# Mutating a nanobody against a VapC toxin

An arginine on one of the target's helices was the most distinctive residue of this site: in the starting model, a binder glutamate paired with it, a tyrosine lay against it and another arginine sat nearby. The target was a type II toxin-antitoxin system VapC family toxin from Gracilinema caldarium, possibly just one domain of it. All structures here were modelled, and every effect on binding came from a calculation rather than an experiment.

Target sequence: MIIVLDASAGIEIGLGRENSQRYRETLEKATKIITSDLYKAEVTNVLWKYVKEKLLNKDEALQRLQYCLNLIDEFIDIADNNYESLIESIR

Starting nanobody: QVQLQESGGGLVQPGGSLRLSCAASGLISSINAMGWFRQAPGKEREFVAMIEWFPGYTDYADSVKGRFTISRDNGKNTVYLQMDSLKPEDTAVYYCAARSLSGKIRRTAENFGSWGQGTQVTVSS

Predicted complex (target, then binder):
Amino acid sequence: MIIVLDASAGIEIGLGRENSQRYRETLEKATKIITSDLYKAEVTNVLWKYVKEKLLNKDEALQRLQYCLNLIDEFIDIADNNYESLIESIR
Amino acid sequence: QVQLQESGGGLVQPGGSLRLSCAASGLISSINAMGWFRQAPGKEREFVAMIEWFPGYTDYADSVKGRFTISRDNGKNTVYLQMDSLKPEDTAVYYCAARSLSGKIRRTAENFGSWGQGTQVTVSS
């Protein structure tokens, strides 16, 4: 089973939010976890906001970023609407 | 650079309990999870349980859910596996393992870079 993990779900997991446990259990059933090439920038932006708001220090944010990136097996380059079509076909 | 030392194995009767410990030393800041794998004679090593430092995710193999509990000592780099309601099929060498910060976030053995020597658990009457 291939799962698409977007940045909001990646952050949910990486920050240990309410649904983190359930998402992780689902991800362990996947043979591959994919996302768009925008995932890295989107996750970085959220974690940077946490540093600016002093919810995380820089070292913690880097650890969470590395964790979020290591959830992903493959980053898909997006051309036109391929990413949106892929997400809709898998859901 | 991370050394893992298991303890707590032994011989126990079916239905009994054991508590395994795994102490980590060395470059502790380089790991984000510890867990337990086991290997019975003639079988492949299999996942038992794991706990992450952050975000605190825990996971168990289906065969041990409800019977085994993994925990981490606050302020120490020690992980415990409480094994209750032990069965003969739980007999194996139990290995502590650690996953580095650079490892894929998966429970398969290939994603755990540091291993202990193992401790024998035998469940027999």

Numbering is sequential along each chain, not by an antibody scheme. The binder's CDR2 met target residues including Q21, R24 and Y67, while CDR3 ran past N70 to D73. Each mutant was made from and compared with the best design so far, called the reference.

## F54H

Predicted binding was essentially unchanged by F54H in CDR2. The phenylalanine had rested against the target's Q63, R64 and Y67. Histidine kept only R64, adding a backbone-mediated hydrogen bond to it, which may have offset the lost packing. F54 stayed.

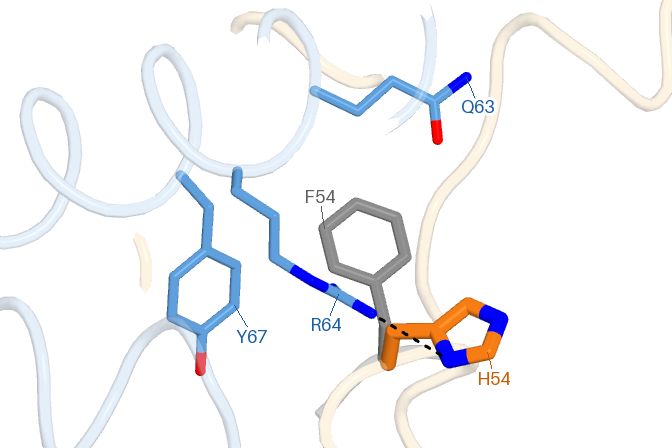
F54H beside Q63, R64 and Y67, with the old side chain gray, the new one orange and target residues blue, as in all close-ups. Throughout, dashed lines are the polar contacts of just the one model drawn; some don't hold up in repeat predictions, and the text doesn't count them.

## T58S

The calculation was indifferent to T58S, and the mutation was not kept. Both residues hydrogen-bonded to the target's Q21 through the CDR2 backbone, so threonine's extra methyl group apparently mattered little.

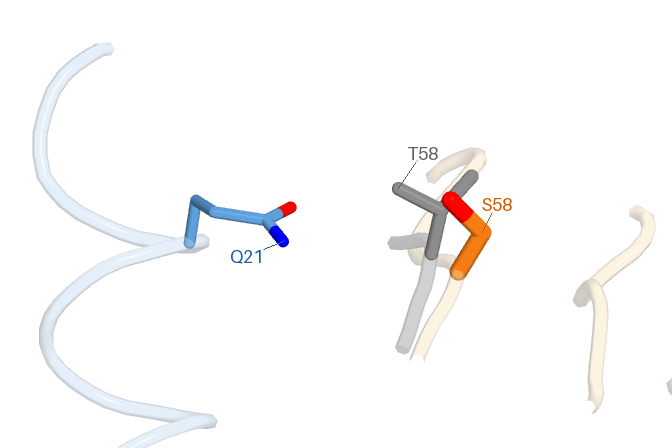
T58S with target residue Q21.

## R107N

R107N in CDR3 left computed binding about level. Arginine had leaned on the target's E28, which asparagine only grazed, and the binder's R106 lost contact with target I33. Neither contact seemed essential in this pose. The reference kept R107.

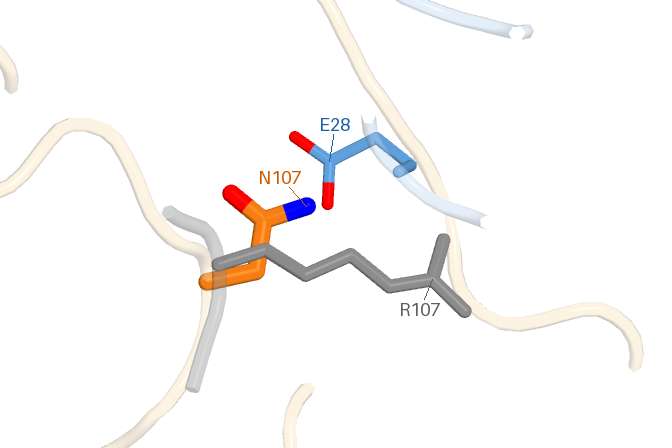
R107N with target residue E28.

## E52S

With E52S, computed binding went down sharply. This CDR2 glutamate had formed a salt bridge with the target's R24, and both hydrogen-bonded to and lay against target Y67. Serine is short and neutral, so it probably could not link those two helices. The mutant could not be placed reliably on the target.

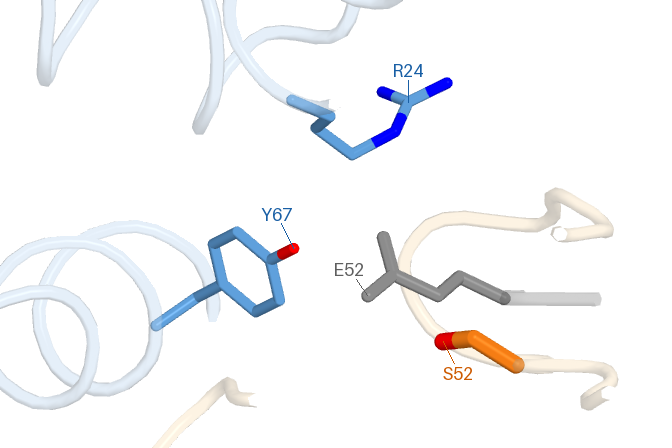
E52S with target residues R24 and Y67.

## D59Y

D59Y was strongly disfavored by the calculation. The CDR2 aspartate had sat near a like charge, the target's E28. Tyrosine removed that pairing and lay against target R24, hydrogen-bonding to it. Binder Y57 also gained a hydrogen bond to target S20, and binder R107 a salt bridge with E28, while binder F54 lost target Y67.

These mostly attractive changes do not explain the result. A bulky ring may have disturbed the arrangement around R24.

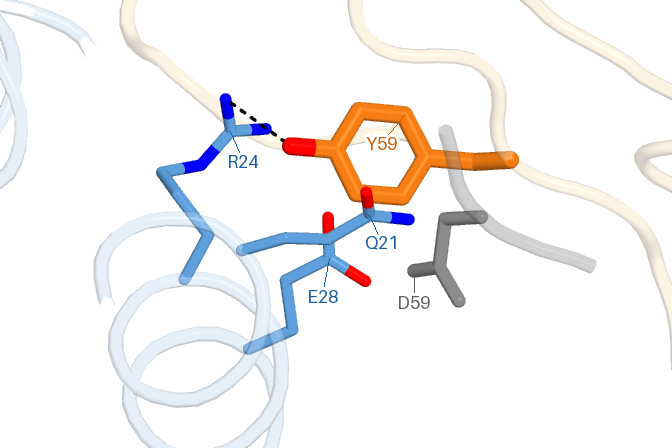
D59Y with target residues Q21, R24 and E28.

## E52F

The predicted effect of E52F was strongly negative. Phenylalanine offers bulk, but it cannot replace glutamate's salt bridge to target R24 or its hydrogen bond to target Y67. As with serine, no dependable pose emerged, suggesting that filling the space was no substitute for the carboxylate.

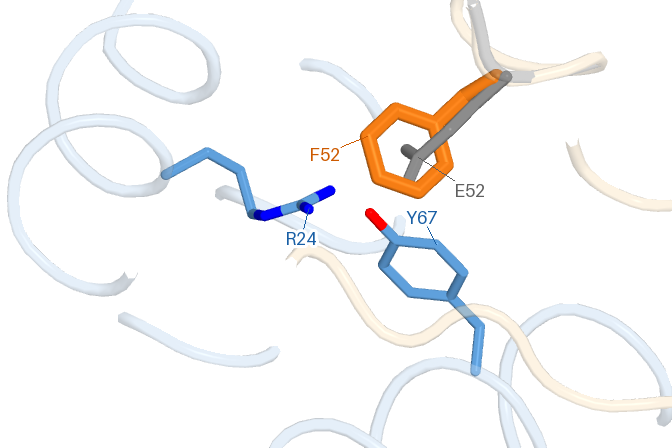
E52F laid onto the earlier design's pose, with target residues R24 and Y67.

## Y57N

Y57N reduced predicted binding. The CDR2 tyrosine had covered the target's Q21 and R24, whereas asparagine retained only R24. A new salt bridge between binder R107 and target E28 did not compensate. The ring's broad surface probably suited these long target side chains better than a small amide did.

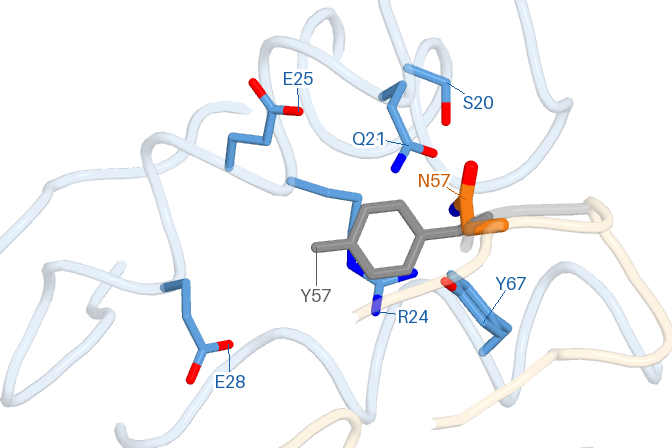
Y57N with nearby target residues, including Q21, R24 and E28.

## R106F

Computed binding fell steeply with R106F in CDR3. Arginine had lain against the target's I33, hydrogen-bonded to the backbone of L71 and formed a salt bridge with D73. Phenylalanine could in principle supply the nonpolar contact, but neither polar one. That loss is a plausible cause, though the mutant's pose was too uncertain to inspect.

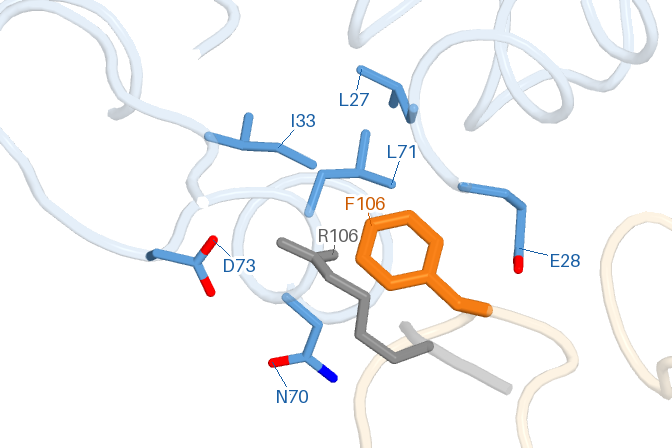
R106F with nearby target residues, including I33, L71 and D73.

## Y57S

Y57S had a large negative predicted effect. No trustworthy placement was found, so its contacts are unknown. Serine is even smaller than asparagine and fared worse, consistent with this position needing enough surface to cover the target's Q21 and R24.

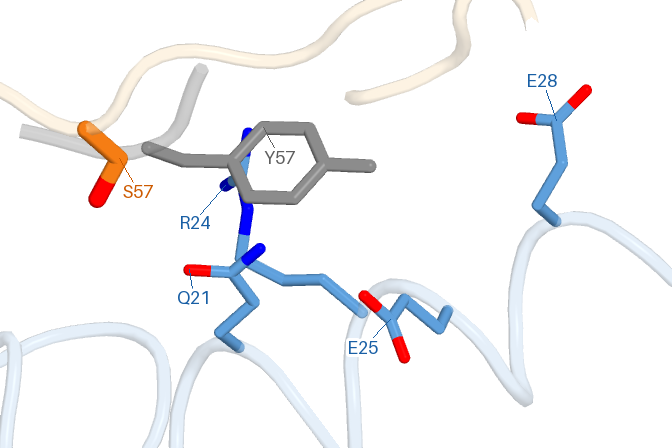
Y57S with target residues Q21, R24, E25 and E28.

## S102E

S102E made no real difference to predicted binding. Serine and glutamate alike only brushed the target's Q66 and N70, so the added charge in CDR3 apparently found neither a partner nor a conflict. The starting design remained the reference.

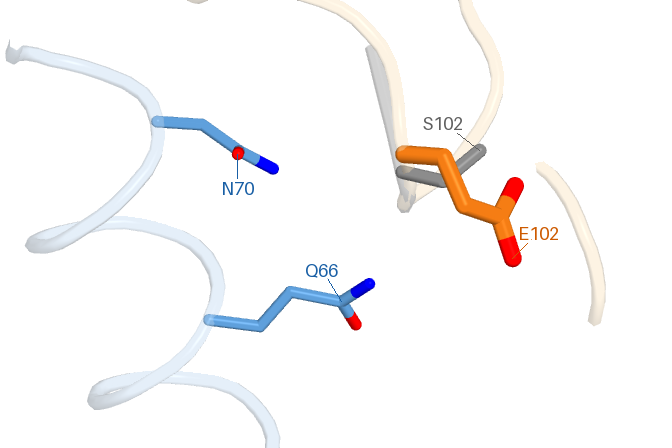
S102E with target residues Q66 and N70.

## I105P

Computed binding went up with I105P. This CDR3 isoleucine had nestled against the target's Y67, N70 and L71, with a backbone-to-backbone hydrogen bond to N70. Proline kept that packing, gave up the bond and made one from its backbone to target R24 instead.

Elsewhere, binder Y57 gained contact with target E25. Binder L101 settled against target Q63 and Q66, although its backbone bond to Q66 disappeared, as did the one from binder G103 to N70. Proline restricts the backbone and may have held the loop in a better-fitting shape. This mutant became the reference.

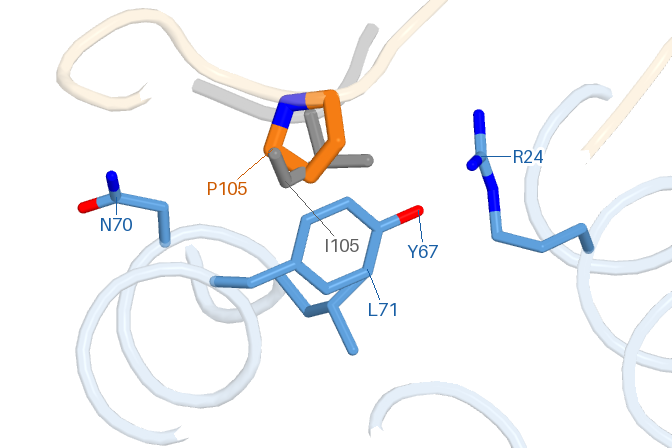
I105P with target residues R24, Y67, N70 and L71.

## L101T

The calculation rated L101T about equal to the new reference. The CDR3 leucine had contacted the target's Q63, Q66 and Y67, with a backbone hydrogen bond to N70. Threonine merely skimmed Q66 and N70, and the contacts do not show why this cost so little. L101 was retained.

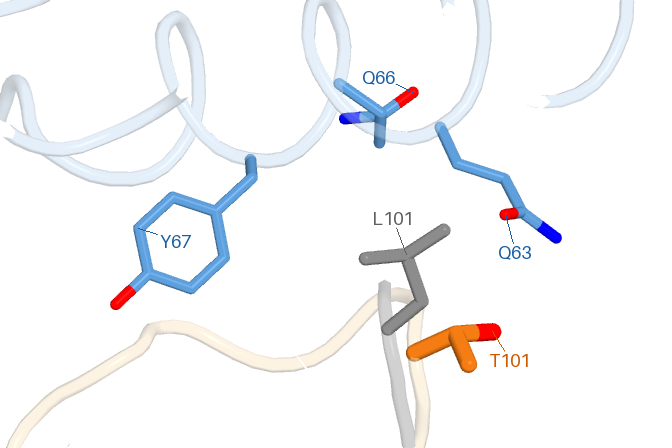
L101T with target residues Q63, Q66 and Y67.

## L101S

Predicted binding was reduced by L101S. Serine held no stable contact with the target. The backbone hydrogen bond from binder S102 to target N70 also vanished, along with a salt bridge that binder R106 made with target E28 in the reference. Since threonine was tolerated, these wider losses may have mattered more than leucine's own packing.

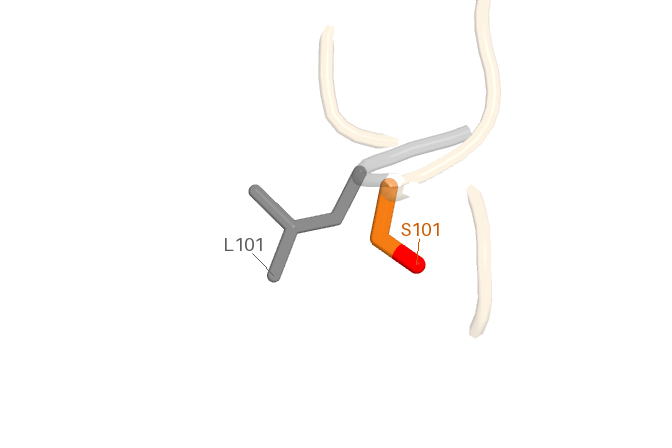
L101S with the old binder laid onto the new pose, and no target residue close enough to draw.

## E52D

E52D drove computed binding far down. Aspartate preserved the hydrogen bond and packing with target Y67, but lost the salt bridge to target R24. Binder Y57 also slipped off target E25, and binder L101 off Q63 and Q66.

Aspartate carries glutamate's charge on a chain one methylene shorter. Together with the serine and phenylalanine mutants, this suggested that position 52 needed both charge and reach.

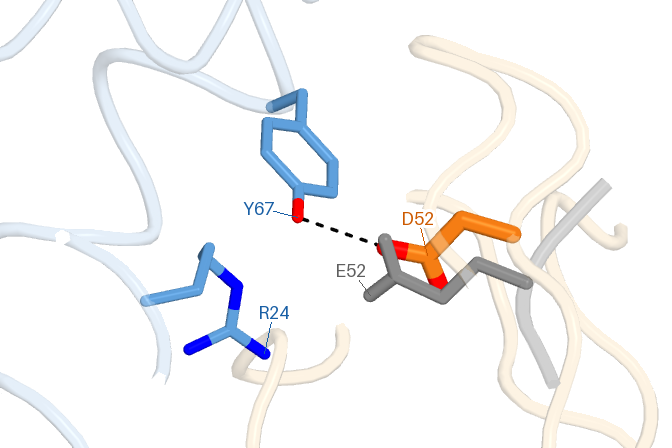
E52D with target residues R24 and Y67.

## P55S

The calculation heavily disfavored P55S. The CDR2 proline had fitted against the target's G16 and Y67, while serine made only glancing contact with L15, G16 and R64. Binder N32 picked up Y67, but binder Y57 lost target Q21 and E25, and binder T58 lost its backbone bond to Q21. Proline probably both supplied a nonpolar surface and shaped the loop for its neighbours.

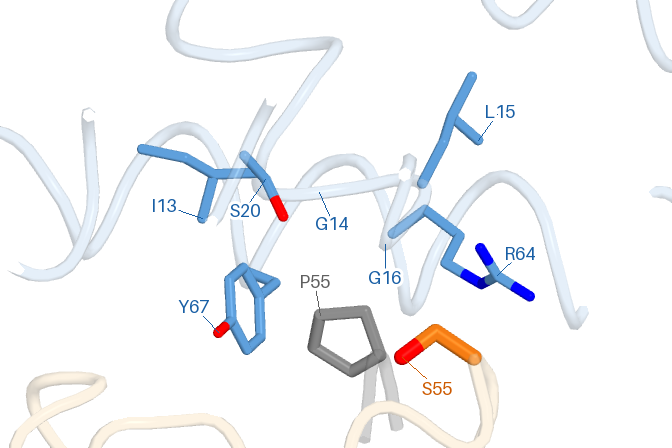
P55S with nearby target residues, including L15, G16, R64 and Y67.

## R107H

For R107H, the predicted effect was negative. Histidine retained arginine's packing and backbone hydrogen bond with target E28, but CDR2 changed. Binder E52 lost its salt bridge to target R24, and binder Y57 moved from target Q21 and E25 to I13 and G16, hydrogen-bonding to the I13 backbone. Asparagine had been tolerated here before I105P, so this indirect disturbance is a likelier cause than a strict need for arginine.

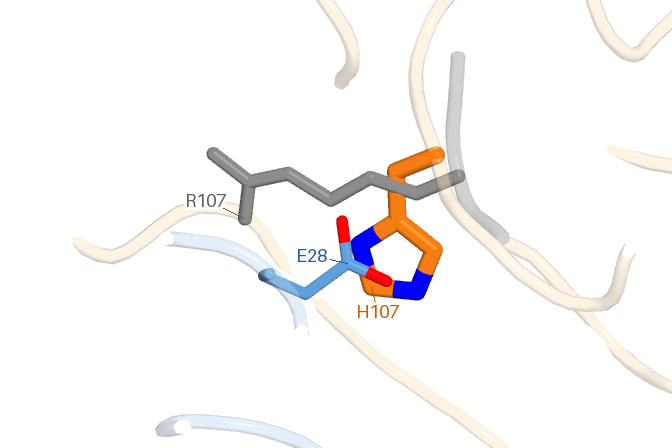
R107H with target residue E28.

## G103A

Predicted binding was improved by G103A in CDR3. Glycine and alanine both had only marginal contact with target N70, and elsewhere binder P55 lost contact with target G16, so the contacts do not account for the gain. Alanine allows fewer backbone conformations and may have steadied the loop. The mutation joined I105P in the reference.

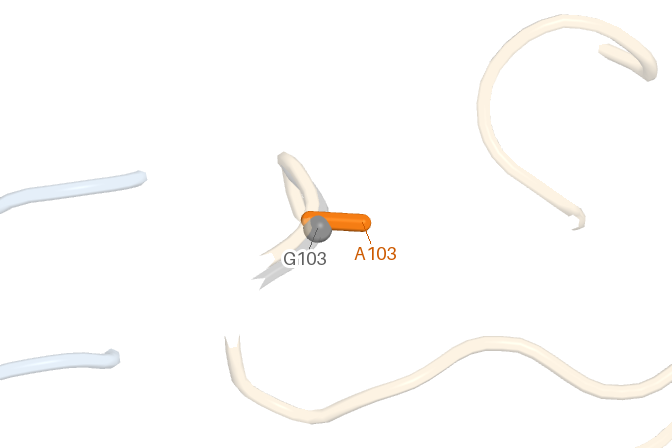
G103A, with no target residue close enough to draw.

## L101Y

L101Y lowered computed binding. Tyrosine kept leucine's contact with target Q63 and its backbone bond to N70, but lost Q66 and Y67. Binder F54 gained contact with Y67 and binder R106 a hydrogen bond to the target's E28 backbone, without making up the difference. With threonine tolerated and serine disfavored, a medium-sized, branched side chain seemed to fit best.

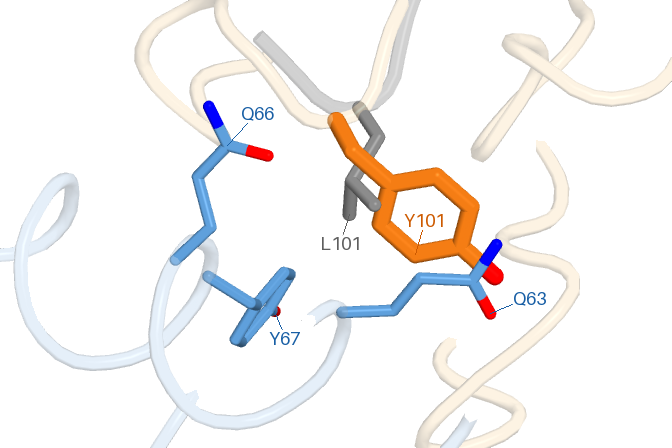
L101Y with target residues Q63, Q66 and Y67.

## K104E

K104E caused a large drop in predicted binding. In the reference, this CDR3 lysine hydrogen-bonded to the backbone of target I72 and formed a salt bridge with D73. Glutamate lost both interactions and put a negative charge beside D73, most likely turning attraction into repulsion.

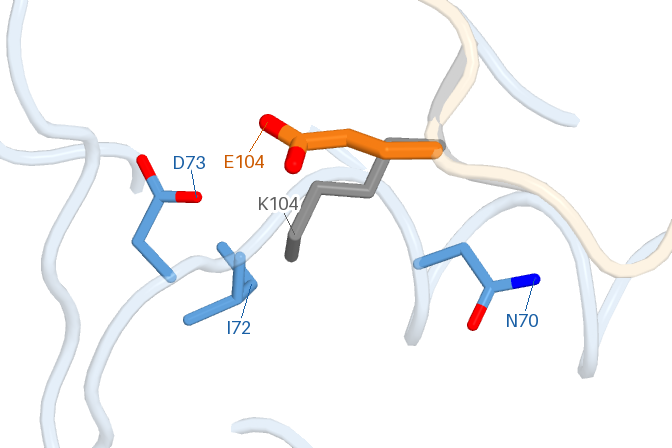
K104E with target residues N70, I72 and D73.

## The resulting design

The best design overall carried I105P and G103A. Its predicted binding was far better than the starting nanobody's, and its interface was modelled with confidence.

Final sequence: QVQLQESGGGLVQPGGSLRLSCAASGLISSINAMGWFRQAPGKEREFVAMIEWFPGYTDYADSVKGRFTISRDNGKNTVYLQMDSLKPEDTAVYYCAARSLSAKPRRTAENFGSWGQGTQVTVSS

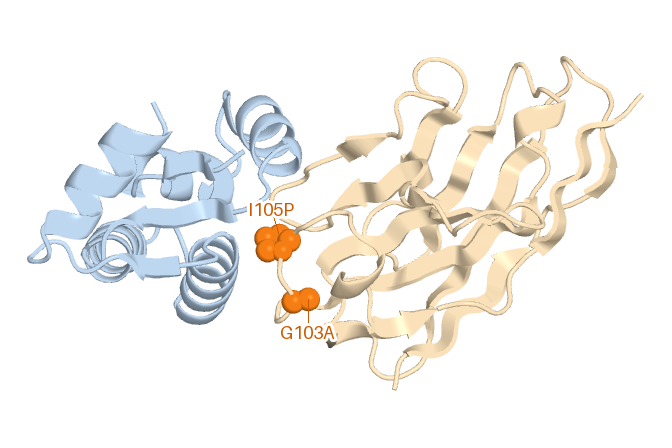
The final complex, with the target pale blue, the binder pale orange and the side chains that differ from the start as orange spheres.

## What this target wants from a binder

In CDR2, the predictions favored glutamate at 52, long enough to link the target's R24 and Y67. They also favored proline at 55 against Y67, and a broad tyrosine at 57 across Q21, R24 and E25.

In CDR3, they favored proline at 105 against the target's Y67, N70 and L71, and alanine over glycine at 103, possibly both for loop shape. Position 101 suited leucine or threonine. Positive side chains matched the target's acidic residues: binder K104 paired with D73, while binder R106 paired with D73 at the start and E28 in the final model.

Positions 54, 58 and 102 each tolerated the one substitution tried, and 107 tolerated asparagine but, in a later reference, not histidine. The predictions argued against shortening or neutralizing E52, shrinking Y57, and placing serine at 55, serine or tyrosine at 101, an acid at 104 or phenylalanine at 106. They also disfavored tyrosine at 59, even though it removed a like-charge pairing.